# Side-chain changes in a minibinder for an archaeal FMN-binding protein

The target is a pyridoxamine 5'-phosphate oxidase-like FMN-binding protein from Archaea.

Target sequence: MSKFQSLLGFQMDDADIDKVLTEMGIGVLSMSAEGVPYGVPLSFGYDGDDTLYFVFLGASTDLRKETYAERASVASFTTFDVNPDGSWRSVIVAGSLDRITVDDWDTAREAMADNAYQSNLLSKYELQENPNVWELKIQDRSGRAVGQQ

Starting binder sequence: SKDMEELKKMAIRGIADLARQMKDKYPLPVGLAAAGDVYELLGDEAFEKAFEYLENGQMEEFIEFLEERS

The predicted pose of the binder on its target:
Amino acid sequence: MSKFQSLLGFQMDDADIDKVLTEMGIGVLSMSAEGVPYGVPLSFGYDGDDTLYFVFLGASTDLRKETYAERASVASFTTFDVNPDGSWRSVIVAGSLDRITVDDWDTAREAMADNAYQSNLLSKYELQENPNVWELKIQDRSGRAVGQQ
Amino acid sequence: SKDMEELKKMAIRGIADLARQMKDKYPLPVGLAAAGDVYELLGDEAFEKAFEYLENGQMEEFIEFLEERS
């Protein structure tokens, strides 16, 4: 028995994981090319089931995240919900990353608009002909939490 | 497996980057959330080493410890 058990919290079930993915709006997408991991802080959307959505923002000359995403067979995404009272929830997902087409953009926009920390960045992308939007199909997910009712 | 090890390194990178991004506002809860993930991904020994940094208020060293393992 670890003396740290109260600090480590408990494993979240699927309903708790869904709640974090629905409520949080930012996290870090981590990708790997040639064994070198690269993390990108991003806003995200969640469809409530098995898909996260990301918009890759930045100048057209910043191709590093696109380069990594196009080569990656798998990616990891991490988000923390932390509070001043010391409670916290952490979710990690892994899955396959693919670029979506403009035909799927409305689905991605709706998922991203539902998140609690959603910015006004989506309105800027509604003016673009070819938005840089990616989906992560979740293959594995887990979470841990500390916090009492 | 090689794929599982790569996923762990990617996850550790994400944890480290997220903790570095959030530490100035909520250093202790962020550190504890990251340490819980270290325990899940790397086990008791890695967690105990990482937690010693948190106990001593050494948040930068804690994050560097994660970065070395990513």

All structures and binding outcomes here are computed predictions, and none has been measured in the lab.

## Binder positions 13 and 32

With p.Arg13Lys, the modelled interface is essentially unchanged. Arg13, on the binder's first helix, lies against target Pro37, and lysine keeps that contact while also reaching target Gly39. One long, positive side chain seems to serve about as well as the other, so the starting design stays in place.

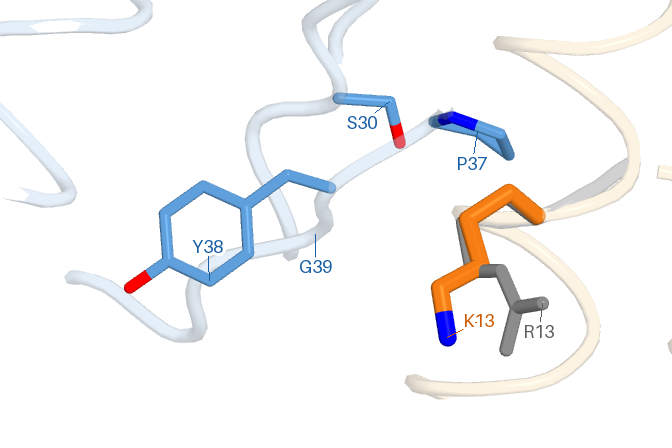
The p.Arg13Lys change, with the old side chain in gray, the new one in orange, and target Ser30, Pro37, Tyr38 and Gly39 in blue. Only one of the repeated predictions is pictured each time, with dashes for its possible hydrogen bonds; the text goes by what most predictions agree on, which may be fewer bonds.

With p.Arg13Lys/p.Leu32Trp, the modelled interface improves greatly. Lys13 still meets target Pro37. On the second helix, Leu32 touches only target Trp88, whereas the broad tryptophan ring spans target Trp88 and Leu7, and binder Ala34 eases away from target Phe80. Since lysine alone makes little difference, the gain probably comes from Trp32. This mutant becomes the best design so far, and both changes carry forward.

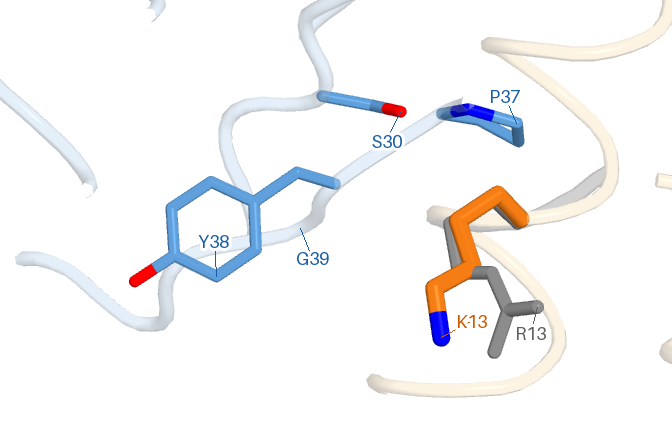
The p.Arg13Lys change in the double mutant, beside target Ser30, Pro37, Tyr38 and Gly39.

Next, p.Trp32Ile makes the modelled interface deteriorate sharply against the best design so far. The binder can no longer be placed reliably, so there are no new contacts to inspect. Isoleucine is probably too short to bridge target Leu7 and Trp88, and its β-branch suits a helix less well than the original leucine does.

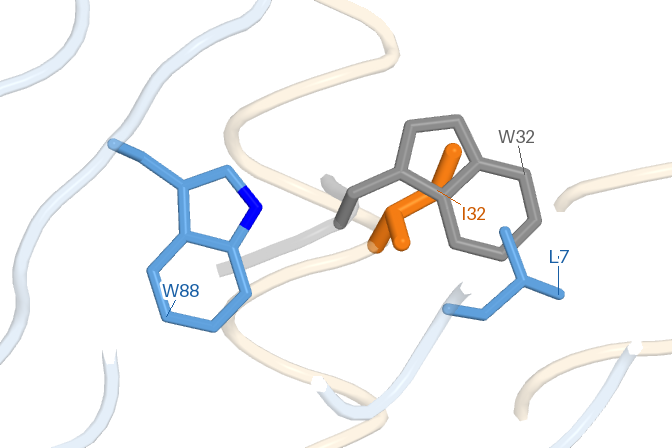
The p.Trp32Ile change next to target Leu7 and Trp88.

The mutant p.Trp32Tyr/p.Glu40Gln brings a large deterioration and an uncertain binding mode. Tyrosine offers a smaller, more polar ring to target Leu7 and Trp88. Glu40, further along the second helix, hydrogen-bonds to target Gln11 and forms a salt bridge with target Arg144, a charge pairing that glutamine cannot supply. Either change could be responsible.

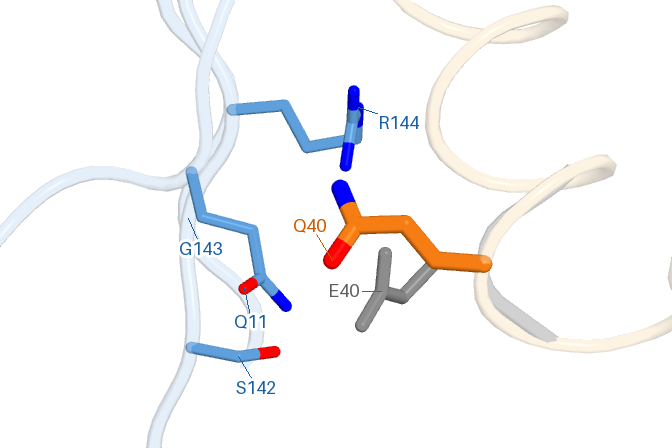
The p.Glu40Gln change near target Gln11 and Arg144, overlaid on the earlier design's pose.

## The binder's loop and second helix

Under p.Lys13Arg/p.Tyr26Arg, the modelled interface deteriorates badly, and no dependable pose emerges. Position 13, by target Pro37, returns to a residue that serves about equally well in the starting design. Suspicion therefore falls on the loop, where the Tyr26 ring rests on target Val82 and Pro84. A flexible, charged arginine is likely a poor match for that nonpolar patch, although it is not tested alone.

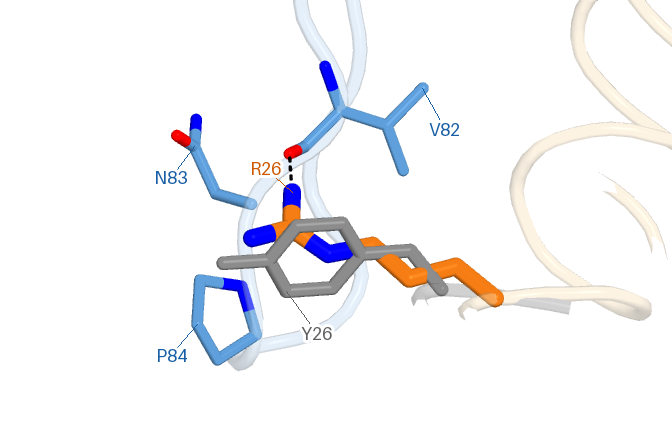
The p.Tyr26Arg change beside target Val82, Asn83 and Pro84.

The single change p.Asp37Thr causes a steep deterioration. Asp37, in the second helix, hydrogen-bonds to target Ser90 and lies against target Ile92, while the mutant has no clear docking position. Threonine can form hydrogen bonds too, but presumably lacks the reach or geometry of the carboxylate.

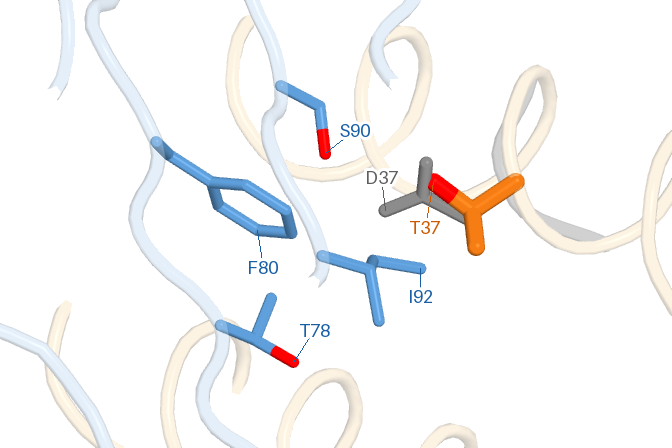
The p.Asp37Thr change on the earlier design's pose, with target Thr78, Phe80, Ser90 and Ile92.

With p.Pro29Gln, the modelled interface deteriorates severely. Pro29 sits near the start of the second helix, against target Val82 and Gly86. Its compact, rigid ring may both fit this surface and help set the start of the helix. Glutamine is longer and more polar, and the binder's placement becomes uncertain.

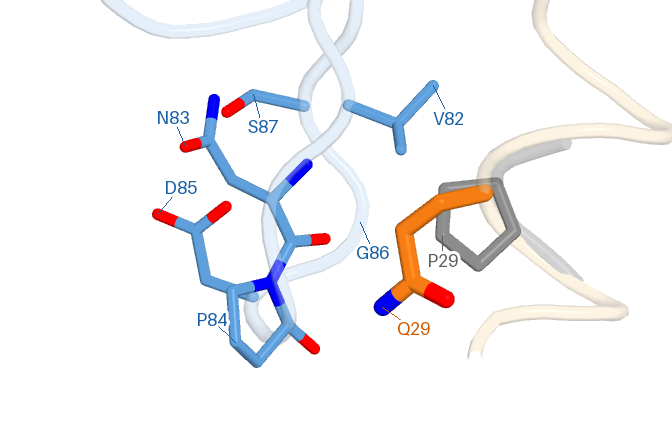
The p.Pro29Gln change along target Val82 to Ser87, superimposed on the earlier design's pose.

## Across the target's strands and their margins

For p.Ala11Asp, the result is a large deterioration with no trustworthy pose. Ala11, on the first helix, only grazes target Ser76, Thr78 and Ile92. Light contact need not mean spare room: aspartate would probably push a charge into a tight space with little water to stabilize it.

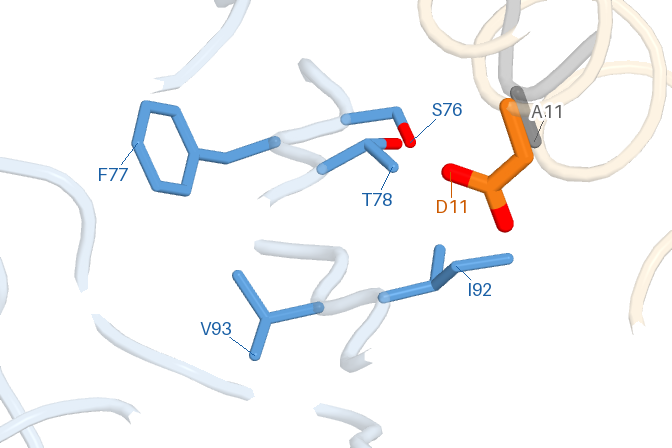
The p.Ala11Asp change facing target Ser76, Thr78 and Ile92, shown in the earlier design's pose.

Combining p.Met10Glu/p.Pro29Ile makes the modelled interface deteriorate greatly, leaving the complex ill defined. Met10 lies across target Ser30, Met31, Ser32 and Val74 and has a backbone hydrogen bond with that Ser30. Glutamate would bring charge into this close packing, while isoleucine replaces the proline ring beside target Val82 and Gly86. Their separate costs are unknown.

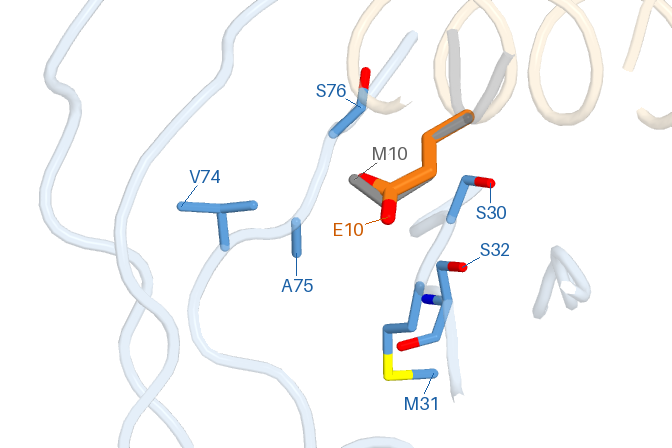
The p.Met10Glu change laid onto the earlier design's pose, near target Ser30, Met31, Ser32 and Val74.

Back on the second helix, p.Trp32Val produces a sharp deterioration, and the binder finds no convincing position. Valine is β-branched like isoleucine and smaller still, so it is unlikely to span target Leu7 and Trp88. Hydrophobicity alone appears insufficient here.

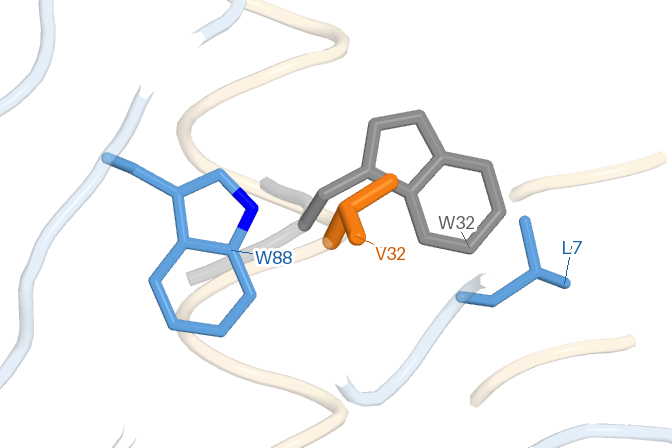
The p.Trp32Val change with target Leu7 and Trp88.

With p.Ile15Val/p.Glu40Asp, the modelled interface deteriorates heavily, and the pose is unresolved. Each change keeps the chemistry but removes a carbon. Val15 may fall short of target Ile92, and Asp40 may struggle to reach target Gln11 and Arg144. Length seems to matter in at least one of these places.

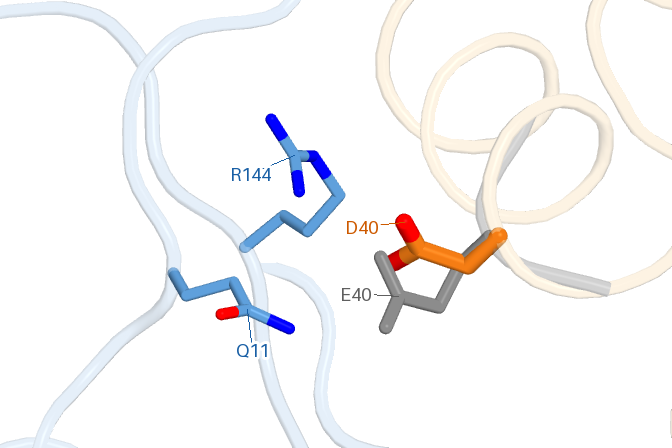
The p.Glu40Asp change by target Gln11 and Arg144, placed in the earlier design's pose.

The pair p.Ala11Asn/p.Asp44Tyr gives a major deterioration without a reliable pose. Asp44, on the third helix, has no consistent target partner in the best design so far. Crowding by Asn11 near target Ser76, Thr78 and Ile92 would agree with the aspartate result, but an effect of Tyr44 cannot be excluded.

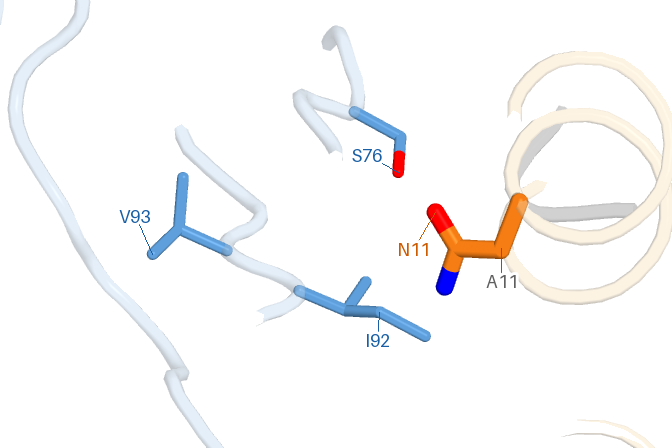
The p.Ala11Asn change overlaid on the earlier design's pose, with target Ser76, Ile92 and Val93.

After p.Leu18Ser/p.Phe47Leu, the modelled interface deteriorates drastically, and docking is uncertain. Leu18 nestles among target Val28, Thr78, Thr79 and Phe80, while Phe47, on the third helix, covers the target's helical Phe4 and Leu8. Both replacements are smaller and serine is also polar, so lost hydrophobic packing at either patch could explain the result.

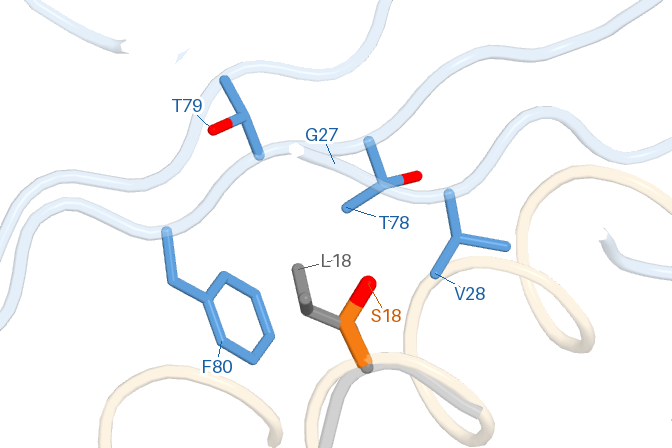
The p.Leu18Ser change among target Val28, Thr78, Thr79 and Phe80, on the earlier design's pose.

With p.Asp17Val, the modelled interface improves. Asp17, on the first helix, holds a charge against the nonpolar target Val28. Valine keeps that contact and adds target Pro41, probably a better chemical match. Nearby, binder Gly14 gains a backbone hydrogen bond to target Ser30 and binder Gln21 meets target Pro41, although binder Ile15 loosens from target Ile92. Val17 joins Lys13 and Trp32 in the best design so far.

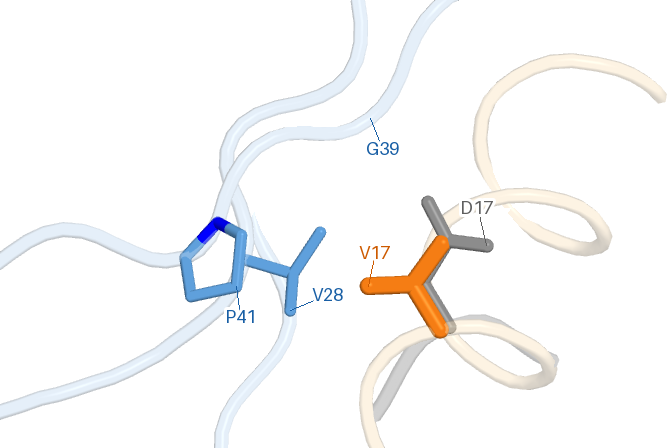
The p.Asp17Val change beside target Val28, Gly39 and Pro41.

## Around target Phe80 and Ile92

Introducing p.Leu41Pro/p.Ser70Lys leads to a large deterioration, with no settled binding mode. Leu41 only brushes target Ile92, as the terminal Ser70 does target Pro37, so lost contacts explain little. Proline may distort the second helix because it lacks a backbone NH, though its effect is not separated from that of the lysine.

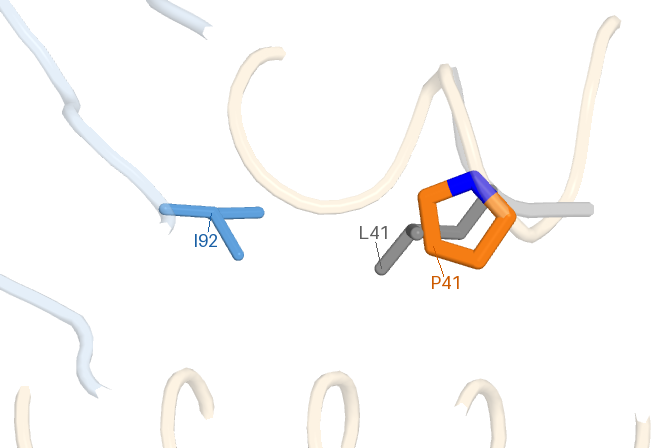
The p.Leu41Pro change near target Ile92, superimposed on the earlier design's pose.

With p.Ala34Phe, the modelled interface deteriorates substantially. Ala34, on the second helix, skims target Phe80, and the new ring presses directly against it. Elsewhere, binder Leu7, Met10 and Tyr26 pick up target Ala94, Ala75 and Phe80, respectively, while binder Leu18, Tyr26 and Pro29 lose target Thr79, Pro84 and Val82. The extra bulk seems to shift the binder out of its fit, so new contacts need not signal a better design.

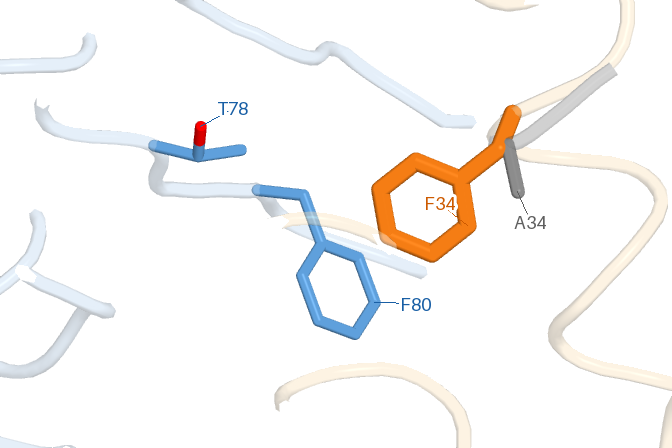
The p.Ala34Phe change next to target Thr78 and Phe80.

The change p.Ile15Glu makes the modelled interface deteriorate steeply, and no clear pose remains. Ile15 has only glancing contact with target Thr78, Phe80 and Ile92. Those largely nonpolar surroundings probably disfavor a carboxylate, which might also disturb the binder's own core.

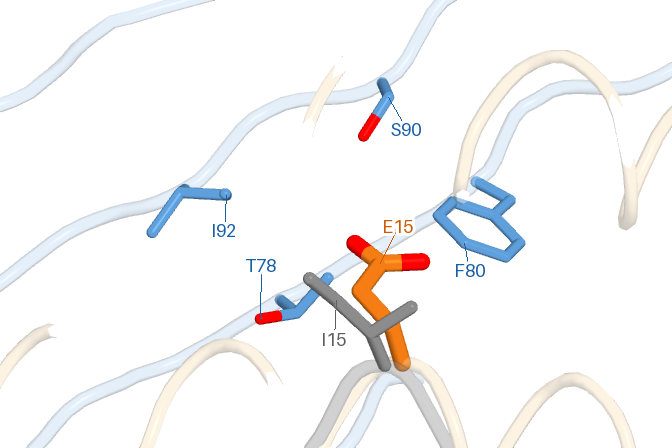
The p.Ile15Glu change in the earlier design's pose, facing target Thr78, Phe80, Ser90 and Ile92.

## Near target Ser32 and Leu8

For p.Glu6Lys/p.Tyr39Glu, the modelled interface deteriorates greatly, and the binder's position is in doubt. The first change reverses a charge on the first helix, next to target Ser32. The second takes an aromatic ring on the second helix away from target Leu8 and offers a carboxylate instead. Either could contribute, and neither is kept.

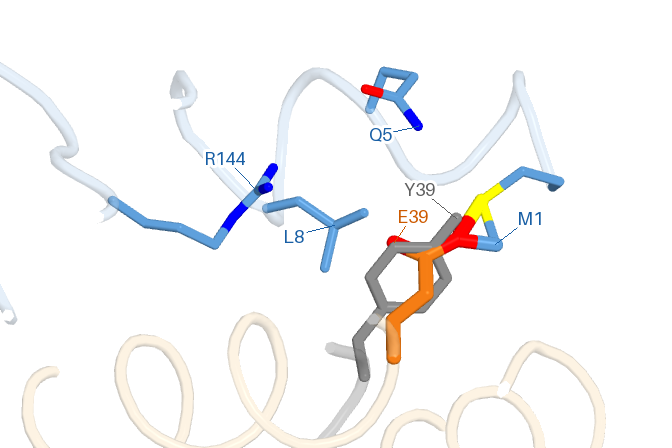
The p.Tyr39Glu change with target Met1, Gln5, Leu8 and Arg144.

## The whole interface

The best design overall is p.Arg13Lys/p.Asp17Val/p.Leu32Trp, whose modelled interface is greatly improved over the start.

Its sequence: SKDMEELKKMAIKGIAVLARQMKDKYPLPVGWAAAGDVYELLGDEAFEKAFEYLENGQMEEFIEFLEERS

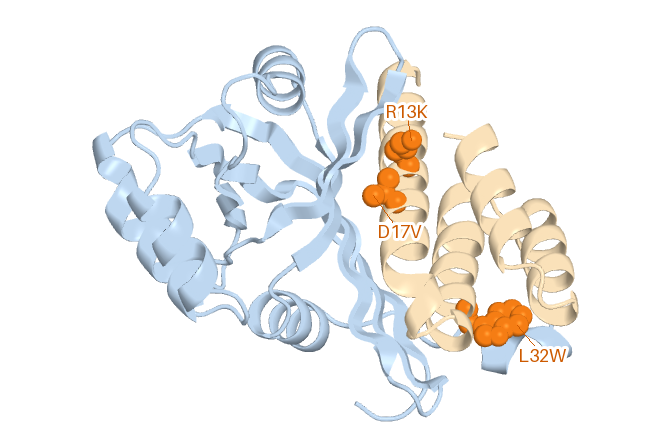
The whole final complex, with the target in pale blue, the binder in pale orange and side chains that differ from the start as orange spheres.

The predictions favor a mostly hydrophobic binder face with closely matched side-chain sizes. The clearest preferences are tryptophan at position 32, bridging target Leu7 and Trp88, and valine at 17, against target Val28 and Pro41. Single changes also support keeping the compact Pro29 by target Val82 and the Asp37 carboxylate at target Ser90. Position 13 accepts lysine or arginine in the starting design.

Paired changes give less direct support for nonpolar Met10 and Leu18 on the target's strands, aromatic Tyr26 by target Val82 and Pro84, aromatic Tyr39 and Phe47 by target Leu8, and a full-length Glu40 to pair with target Arg144.

The predictions disfavor smaller β-branched residues at binder position 32, negative charge at 11 or 15, a bulky ring at 34 and possibly proline at 41. Ala11, Ile15 and Ala34 hardly touch the target, yet each is predicted to serve far better than the replacement tested alone there.